Side-chain substitutions in a minibinder against a bacterial DDE-type transposase

A binding site built mainly from β-strands poses a problem of fit: a partner must cover its nonpolar side chains while leaving backbone groups and nearby charges in contact with water or another polar group. The site studied here, on a bacterial DDE-type integrase/transposase/recombinase, mixed aliphatic and aromatic residues with acidic and basic ones.

The target sequence, possibly one domain of the protein, was: AMGEISEHLLKRRFKARKPNEKWLTDVTEPKGKDGKLYLSPILDLFNREIVAYAMSRRADSEMVKEMLEKAAPRLTAKGTMLHSDQGVLYRTAGYRELLAEHSMVQS

The starting design, a 67-residue minibinder, was: QLYDVYKNNKGKPIRPYGIIDLDDYEINLNPIIAELDDKKYALYLDIIIDKKTGKMTIDAEVEELKN

In silico complex, binder last:
């Protein structure tokens, strides 16, 4: 059966020790009165910096691709981890190829 | 619900700034100013960590800015 993960391990997993070690991405829908918006940010877990983002009326692979292309100039070393959930946008061959092109690790 | 997670930070506002704090598995972020369709928005982001699964998600609220 699934149990709770130890609080100590969770804190270690989600803390980065230096910039560009661990990035987080997720597609979210901030609600506005003018209609649907989707946001796909990349956040650096070391310093809470928003590394890049894309905003769109459509939550699709093009939004995520734009986000990654904007983030690429911010990379400083090989091996930056980009963590996401298991959503369909992150499970495409195109997404994995983009991460590999930039020497990133999918988490 | 998302604001129930914020209650676990006792006394912290929904849109604070400051240092990332994982004690309640919620990370408070500075807002960003973004544009879409010639409109400007303030976006307020939080990282929500589910203690049971370790899943991280990003939550956002939006405020349209007047020109």

All structures and binding effects described here were computed, and it would take experiments to confirm them. In the starting model, binder strands 2 to 5 lay against the target. Each mutant was made from, and compared with, the best design so far, called the working design.

Mutant 1. D24V replaced an aspartate on binder strand 2 that had no steady contact with the target. Predicted binding was improved, and the mutant became the working design. Val24 made no lasting contact either, so the interface did not explain the gain. Valine suits a β-strand better than aspartate does and may have steadied the binder's own fold.

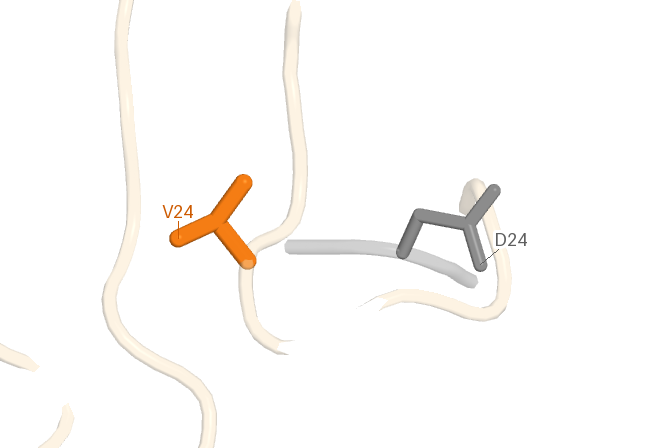
D24V, with the old binder laid onto the new pose, the old side chain gray and the new one orange; target residues, blue in the close-ups, are here too distant to be drawn. In every panel, a dashed line is a polar contact in that particular model; only those that persist from model to model count as bonds in the text.

Mutant 2. K52R exchanged one positive side chain for another in a binder loop, where Lys52 had no persistent target partner. Predicted binding was unchanged, and lysine was kept. Arginine offers more hydrogen-bond donors, but it found no steady partner either.

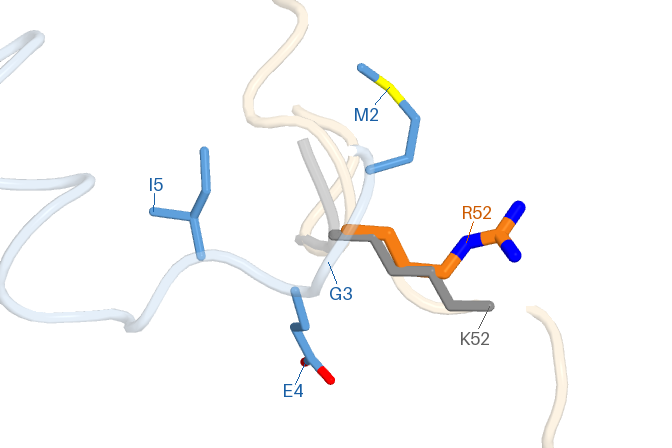
K52R, with target residues Met2, Gly3, Glu4 and Ile5.

Mutant 3. I19T put a smaller, polar residue on binder strand 1, where Ile19 had not engaged the target. The substitution was expected neither to help nor to hurt and was not carried forward. Thr19 also stayed off the target, and being β-branched like isoleucine, it probably suited the strand about as well.

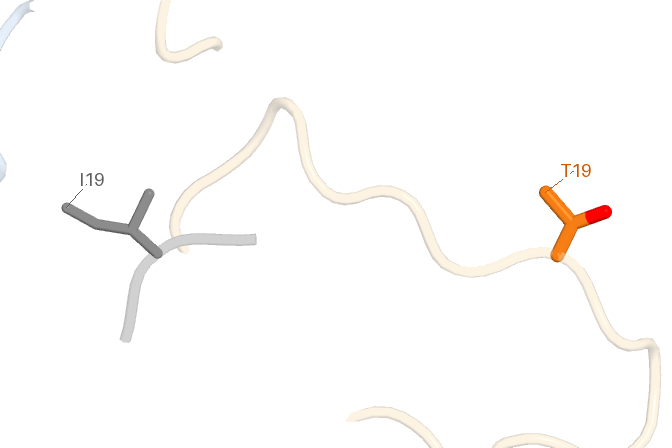
I19T, with the old binder laid onto the new pose and no target residue near enough to draw.

Mutant 4. I33E introduced a negative charge on binder strand 3, where Ile33 only grazed target Tyr53. The mutant was level with the working design by the score and was set aside. Glu33 grazed the same tyrosine, which suggested a contact too marginal for its chemistry to matter.

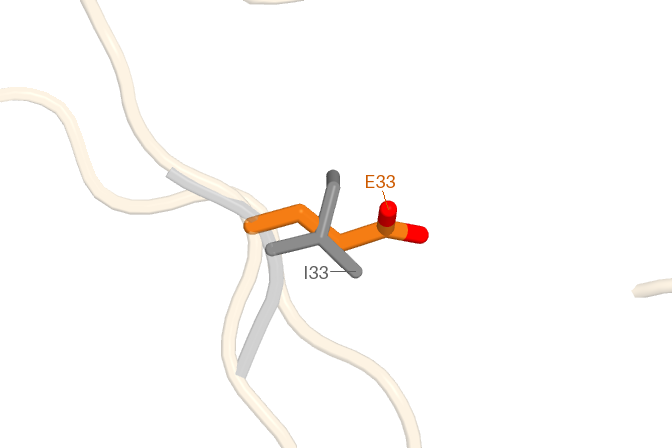
I33E, with no target residue close enough to be shown.

Mutant 5. E35I removed a charge from binder strand 3, at a residue without a regular target contact. Predicted binding stayed about the same, so Glu35 remained. Ile35 did not engage the target, but the pose shifted. Among other changes, binder Leu29 moved from target Leu43 and Arg48 to Ile50, and binder Ile49 moved from target Leu10 to Leu24. These gains and losses apparently balanced.

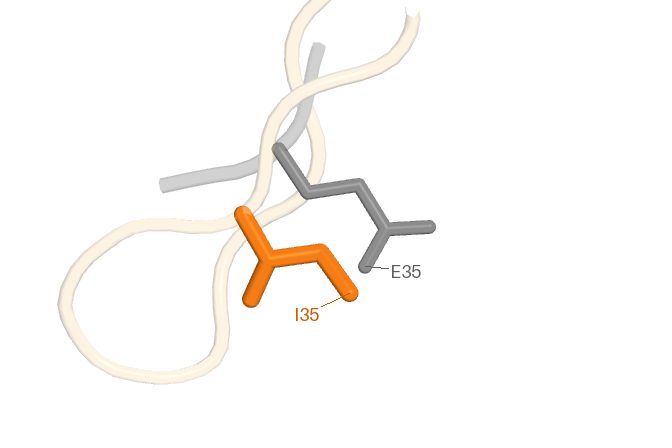
E35I, with no target residue within drawing distance.

Mutant 6. A60I enlarged a residue on binder strand 5. Ala60 had rested against target Pro30 and shared a backbone-to-backbone hydrogen bond with target Lys31. The mutant was expected to be a weaker binder and was dropped. It could not be placed reliably on the target, so its contacts were unknown. Hydrogen-bonded backbones lie close together, and there may have been no room for a branched side chain.

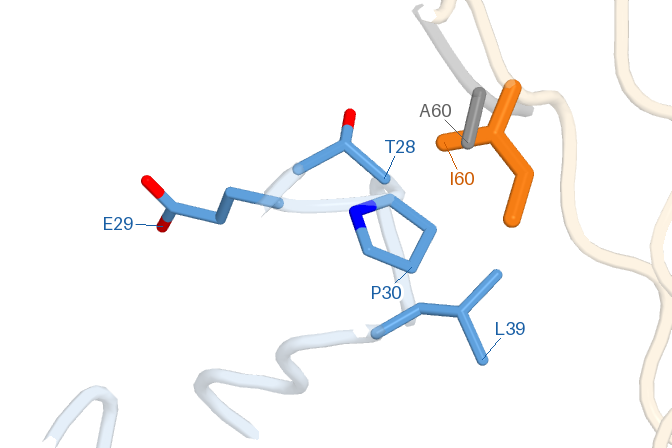
A60I, with target residues Thr28, Glu29, Pro30 and Leu39.

Mutant 7. D21N turned a carboxylate into an amide on binder strand 1, where Asp21 had no stable contact with the target. No effect on binding was predicted, and the aspartate stayed. Asn21 was equally uninvolved, so the charge at this position seemed to matter little.

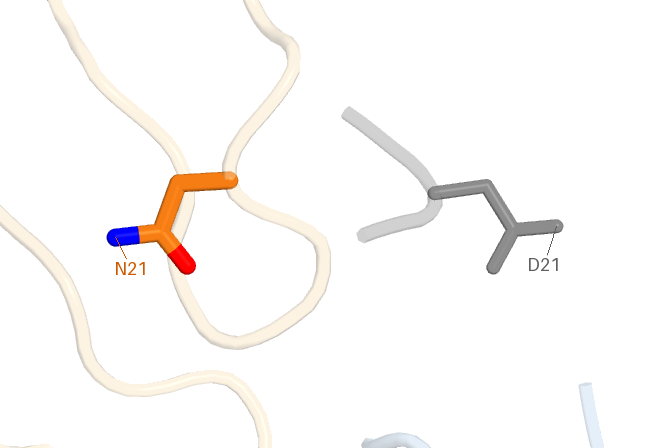
D21N, with the old binder superimposed on the new pose and no target residue close enough to appear.

Mutant 8. I58N placed an amide on binder strand 5. Ile58 had lain against target Leu24, Asp26 and Pro41, while its backbone hydrogen-bonded to target Asp26 and Thr28. The substitution was predicted to diminish binding and was rejected. No dependable model of the complex emerged. A likely reason was that asparagine, which is costly to strip of water, could not replace hydrocarbon against the target's leucine and proline. It is also a poorer strand former.

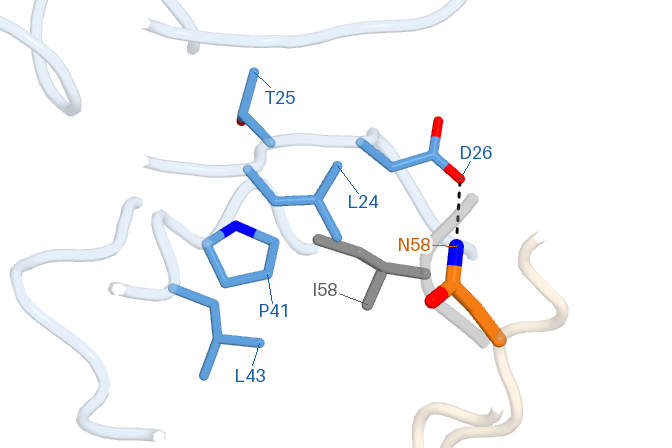
I58N, with target residues Leu24, Thr25, Asp26, Pro41 and Leu43.

Mutant 9. K51R altered a binder loop residue that brushed target Ile5 and Leu10. Predicted binding was unchanged, and the working design kept its lysine. Arg51 brushed target Ser6 and Glu7 instead, but its nearness to the glutamate produced no steady salt bridge.

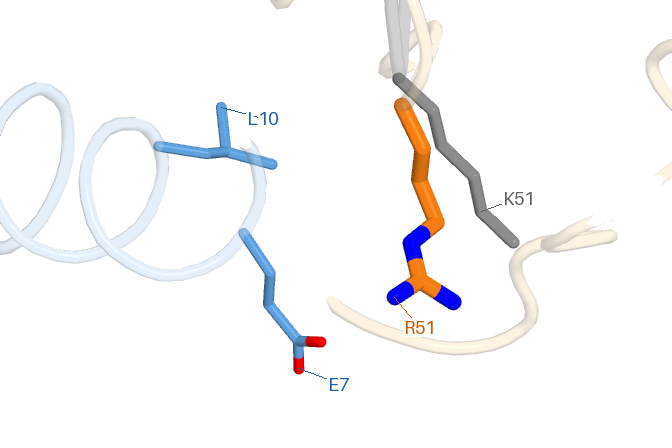
K51R, with target residues Glu7 and Leu10.

Mutant 10. I47G removed a side chain on binder strand 4 that had packed against target Leu24 and Leu43. The mutant was inferior by the score and was not kept. Gly47 had no steady target contact, and the binder shifted, its Leu29 leaving target Leu43 and Arg48. New contacts from binder Tyr25 to target Arg48 and from binder Val62 to target Leu37 did not compensate. Both the lost nonpolar surface and the flexibility of glycine within a strand could have contributed.

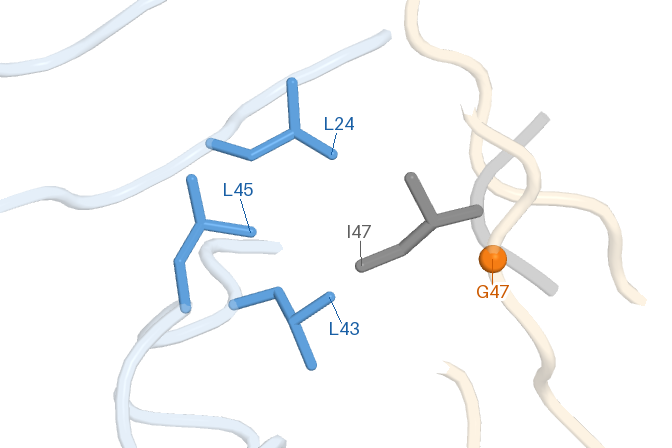
I47G, with target residues Leu24, Leu43 and Leu45.

Mutant 11. Y17T replaced an aromatic residue on binder strand 1 that had no sustained contact with the target. The mutant was expected to bind about as well as the working design, which stayed as it was. Thr17 likewise made no steady contact, and the ring appeared dispensable for the interface.

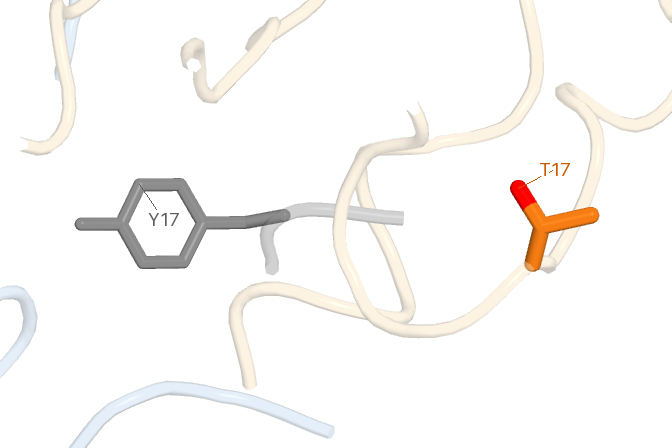
Y17T, with the old binder laid onto the new pose and the target too distant to be drawn.

Mutant 12. A60K put a long, charged side chain on binder strand 5, in place of the alanine that touched target Pro30 and bonded to the backbone of target Lys31. Predicted binding was greatly reduced, and Ala60 was retained. As with isoleucine, no trustworthy pose was found. Two chemically different but larger residues had now fared poorly, which pointed to limited space. Lysine may have added the cost of bringing a charge near target Leu39 and Pro41.

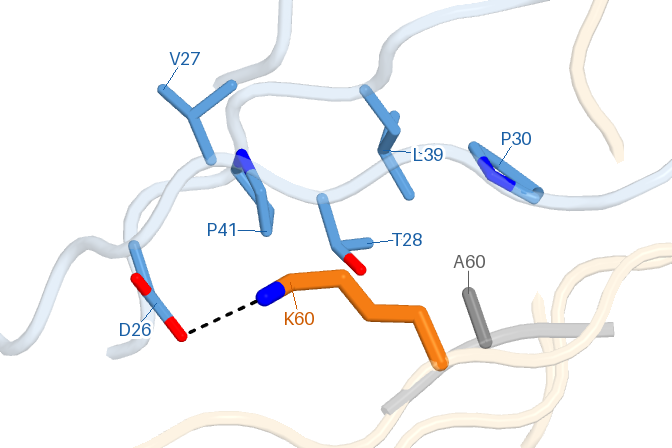
A60K, with target residues Asp26, Val27, Thr28, Pro30, Leu39 and Pro41.

Mutant 13. L29F introduced an aromatic ring on binder strand 2, where Leu29 had contacted target Leu43 and Arg48. The mutant was expected to be a much stronger binder and became the working design, now D24V/L29F. Phe29 kept the contact with target Leu43 and reached target Glu49 and Ile50. The pose also shifted, bringing binder Tyr25 onto target Leu45 and Arg48 and binder Ile49 onto target Leu24, while binder Ile32 and Ile47 left target Ile50 and Leu43, respectively. The broad ring probably covered this partly nonpolar patch better, although its direct effect could not be separated from the reseating of the binder.

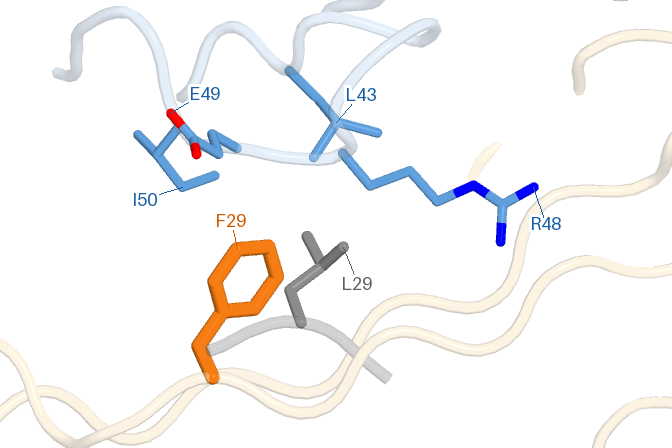
L29F, with target residues Leu43, Arg48, Glu49 and Ile50.

Mutant 14. I58V shortened by one carbon the binder strand 5 residue that now lay against target Asp26, Thr28 and Pro41. Predicted binding held steady, and Ile58 was kept. Val58 packed against target Thr28 and formed a backbone hydrogen bond to it, while binder Ile47 regained target Leu43. Taken with I58N, this suggested that a nonpolar, strand-favoring residue mattered more here than its exact length.

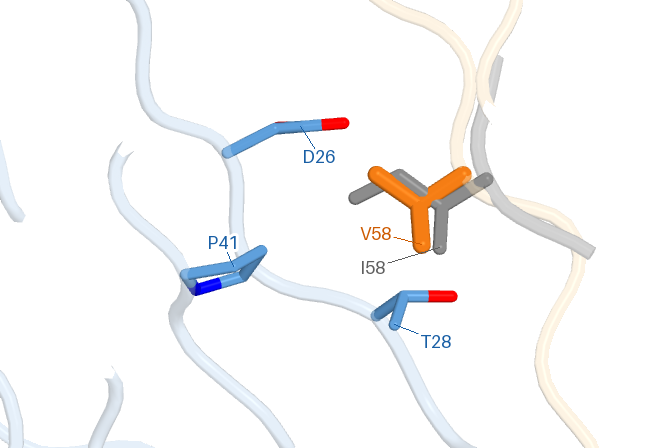
I58V, with target residues Asp26, Thr28 and Pro41.

Mutant 15. I27T brought a hydroxyl group to binder strand 2, where Ile27 had leaned on target Arg48. The substitution was expected to hurt binding severely and was discarded. Thr27 still touched that arginine and also reached target Leu43, so its own contacts did not explain the loss. Its neighbors, however, lost packing: binder Tyr25 left target Leu45, and binder Phe29 left target Glu49 and Ile50. Alternate residues of a strand share a face, so the isoleucine may have supported the rings on either side of it.

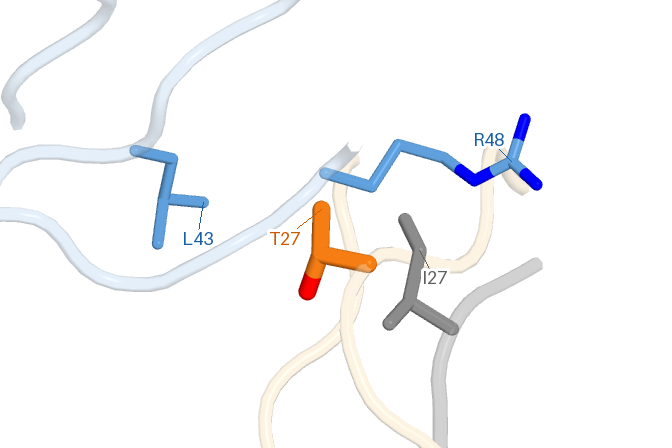
I27T, with target residues Leu43 and Arg48.

Mutant 16. D59Q neutralized an aspartate on binder strand 5 that had formed a salt bridge with target Lys31. Predicted binding was reduced, so Asp59 stayed. Gln59 only skimmed target Thr28, and the pose shifted. Binder Tyr25 lost target Leu45 and Arg48, although other strand 2 residues picked up both. The simplest inference was that the charge pair had helped to position the binder and that a neutral amide could not stand in for it.

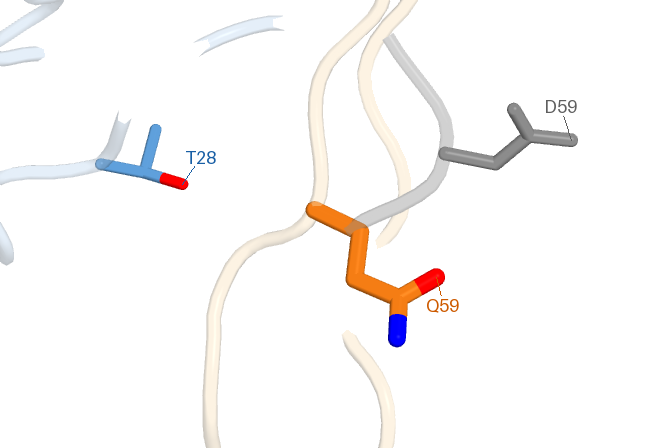
D59Q, with the old binder laid onto the new pose and target residue Thr28 drawn.

Mutant 17. G54L added a side chain on binder strand 5, where Gly54 had made only glancing contact with target Phe14, Leu24 and His83. The substitution was predicted to boost binding and joined the working design. Leu54 packed against all of these and against target Leu45, probably filling a largely nonpolar space that glycine had left open. Elsewhere, binder Gly11 gained a backbone hydrogen bond to target Arg74 and binder Pro13 met target Glu49 and Arg74, while binder Phe29 gave up target Leu43 and Glu49.

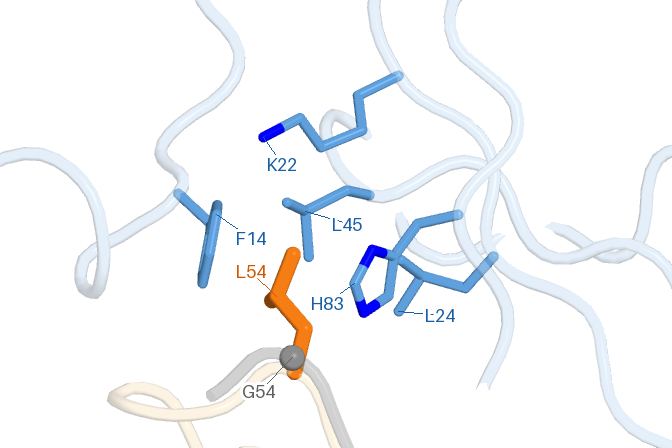
G54L, with target residues Phe14, Lys22, Leu24, Leu45 and His83.

Mutant 18. I32K placed a positive charge on binder strand 3, where Ile32 had rested on target Tyr53. By the score the mutant was neither superior nor inferior, and it was not adopted. Lys32 lay against target Ile50 and Tyr53, presumably using its methylene chain in place of the isoleucine. Binder Lys39 and Tyr41 gained a salt bridge and a hydrogen bond, respectively, to target Asp34, perhaps offsetting the loss of the new contacts of binder Gly11 and Pro13.

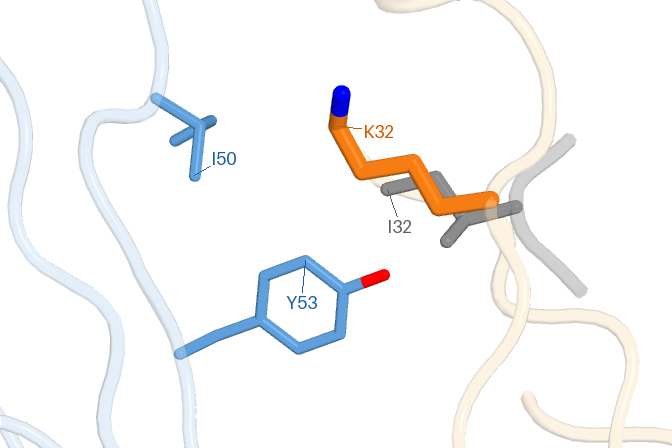
I32K, with target residues Ile50 and Tyr53.

The best design overall was D24V/L29F/G54L. It was expected to be a far stronger binder than the starting design, and its interface was modelled with confidence.

Its sequence was: QLYDVYKNNKGKPIRPYGIIDLDVYEINFNPIIAELDDKKYALYLDIIIDKKTLKMTIDAEVEELKN

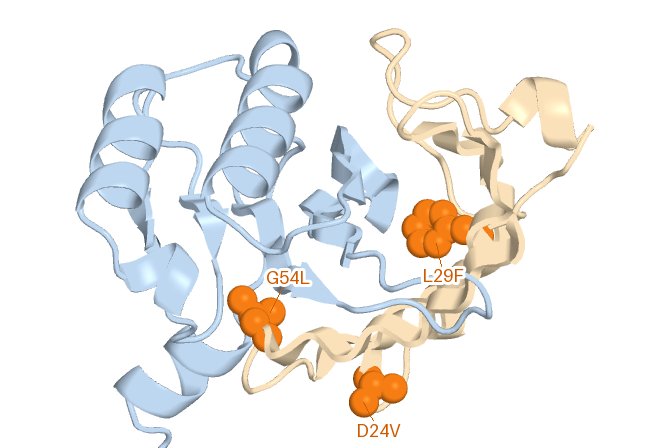
The whole final complex, with the target pale blue, the binder pale orange and the side chains that differ from the start as orange spheres.

For this target, the predictions favored generous nonpolar side chains in two places: an aromatic ring at binder position 29, against target Ile50, and a leucine at position 54, against target Phe14, Leu24, Leu45 and His83. They also favored keeping isoleucine at binder positions 27 and 47, and valine at position 24 for reasons the contacts did not reveal. Along binder strand 5, they preferred isoleucine or valine at 58, an acidic residue at 59 to pair with target Lys31, and a small residue at 60 beside target Pro30. Binder Ala34, Leu36 and Tyr41 covered the region around target Met55, and binder Asp37 paired with target Arg57, but these positions were never varied.

The predictions argued against bulk at binder position 60, small polar residues at 27 and 58, glycine at 47 and loss of the charge at 59. Most substitutions outside the interface or at its fringe made little difference. The favored binder covered the target's nonpolar patches while preserving the close backbone pairing and the salt bridge at target Lys31.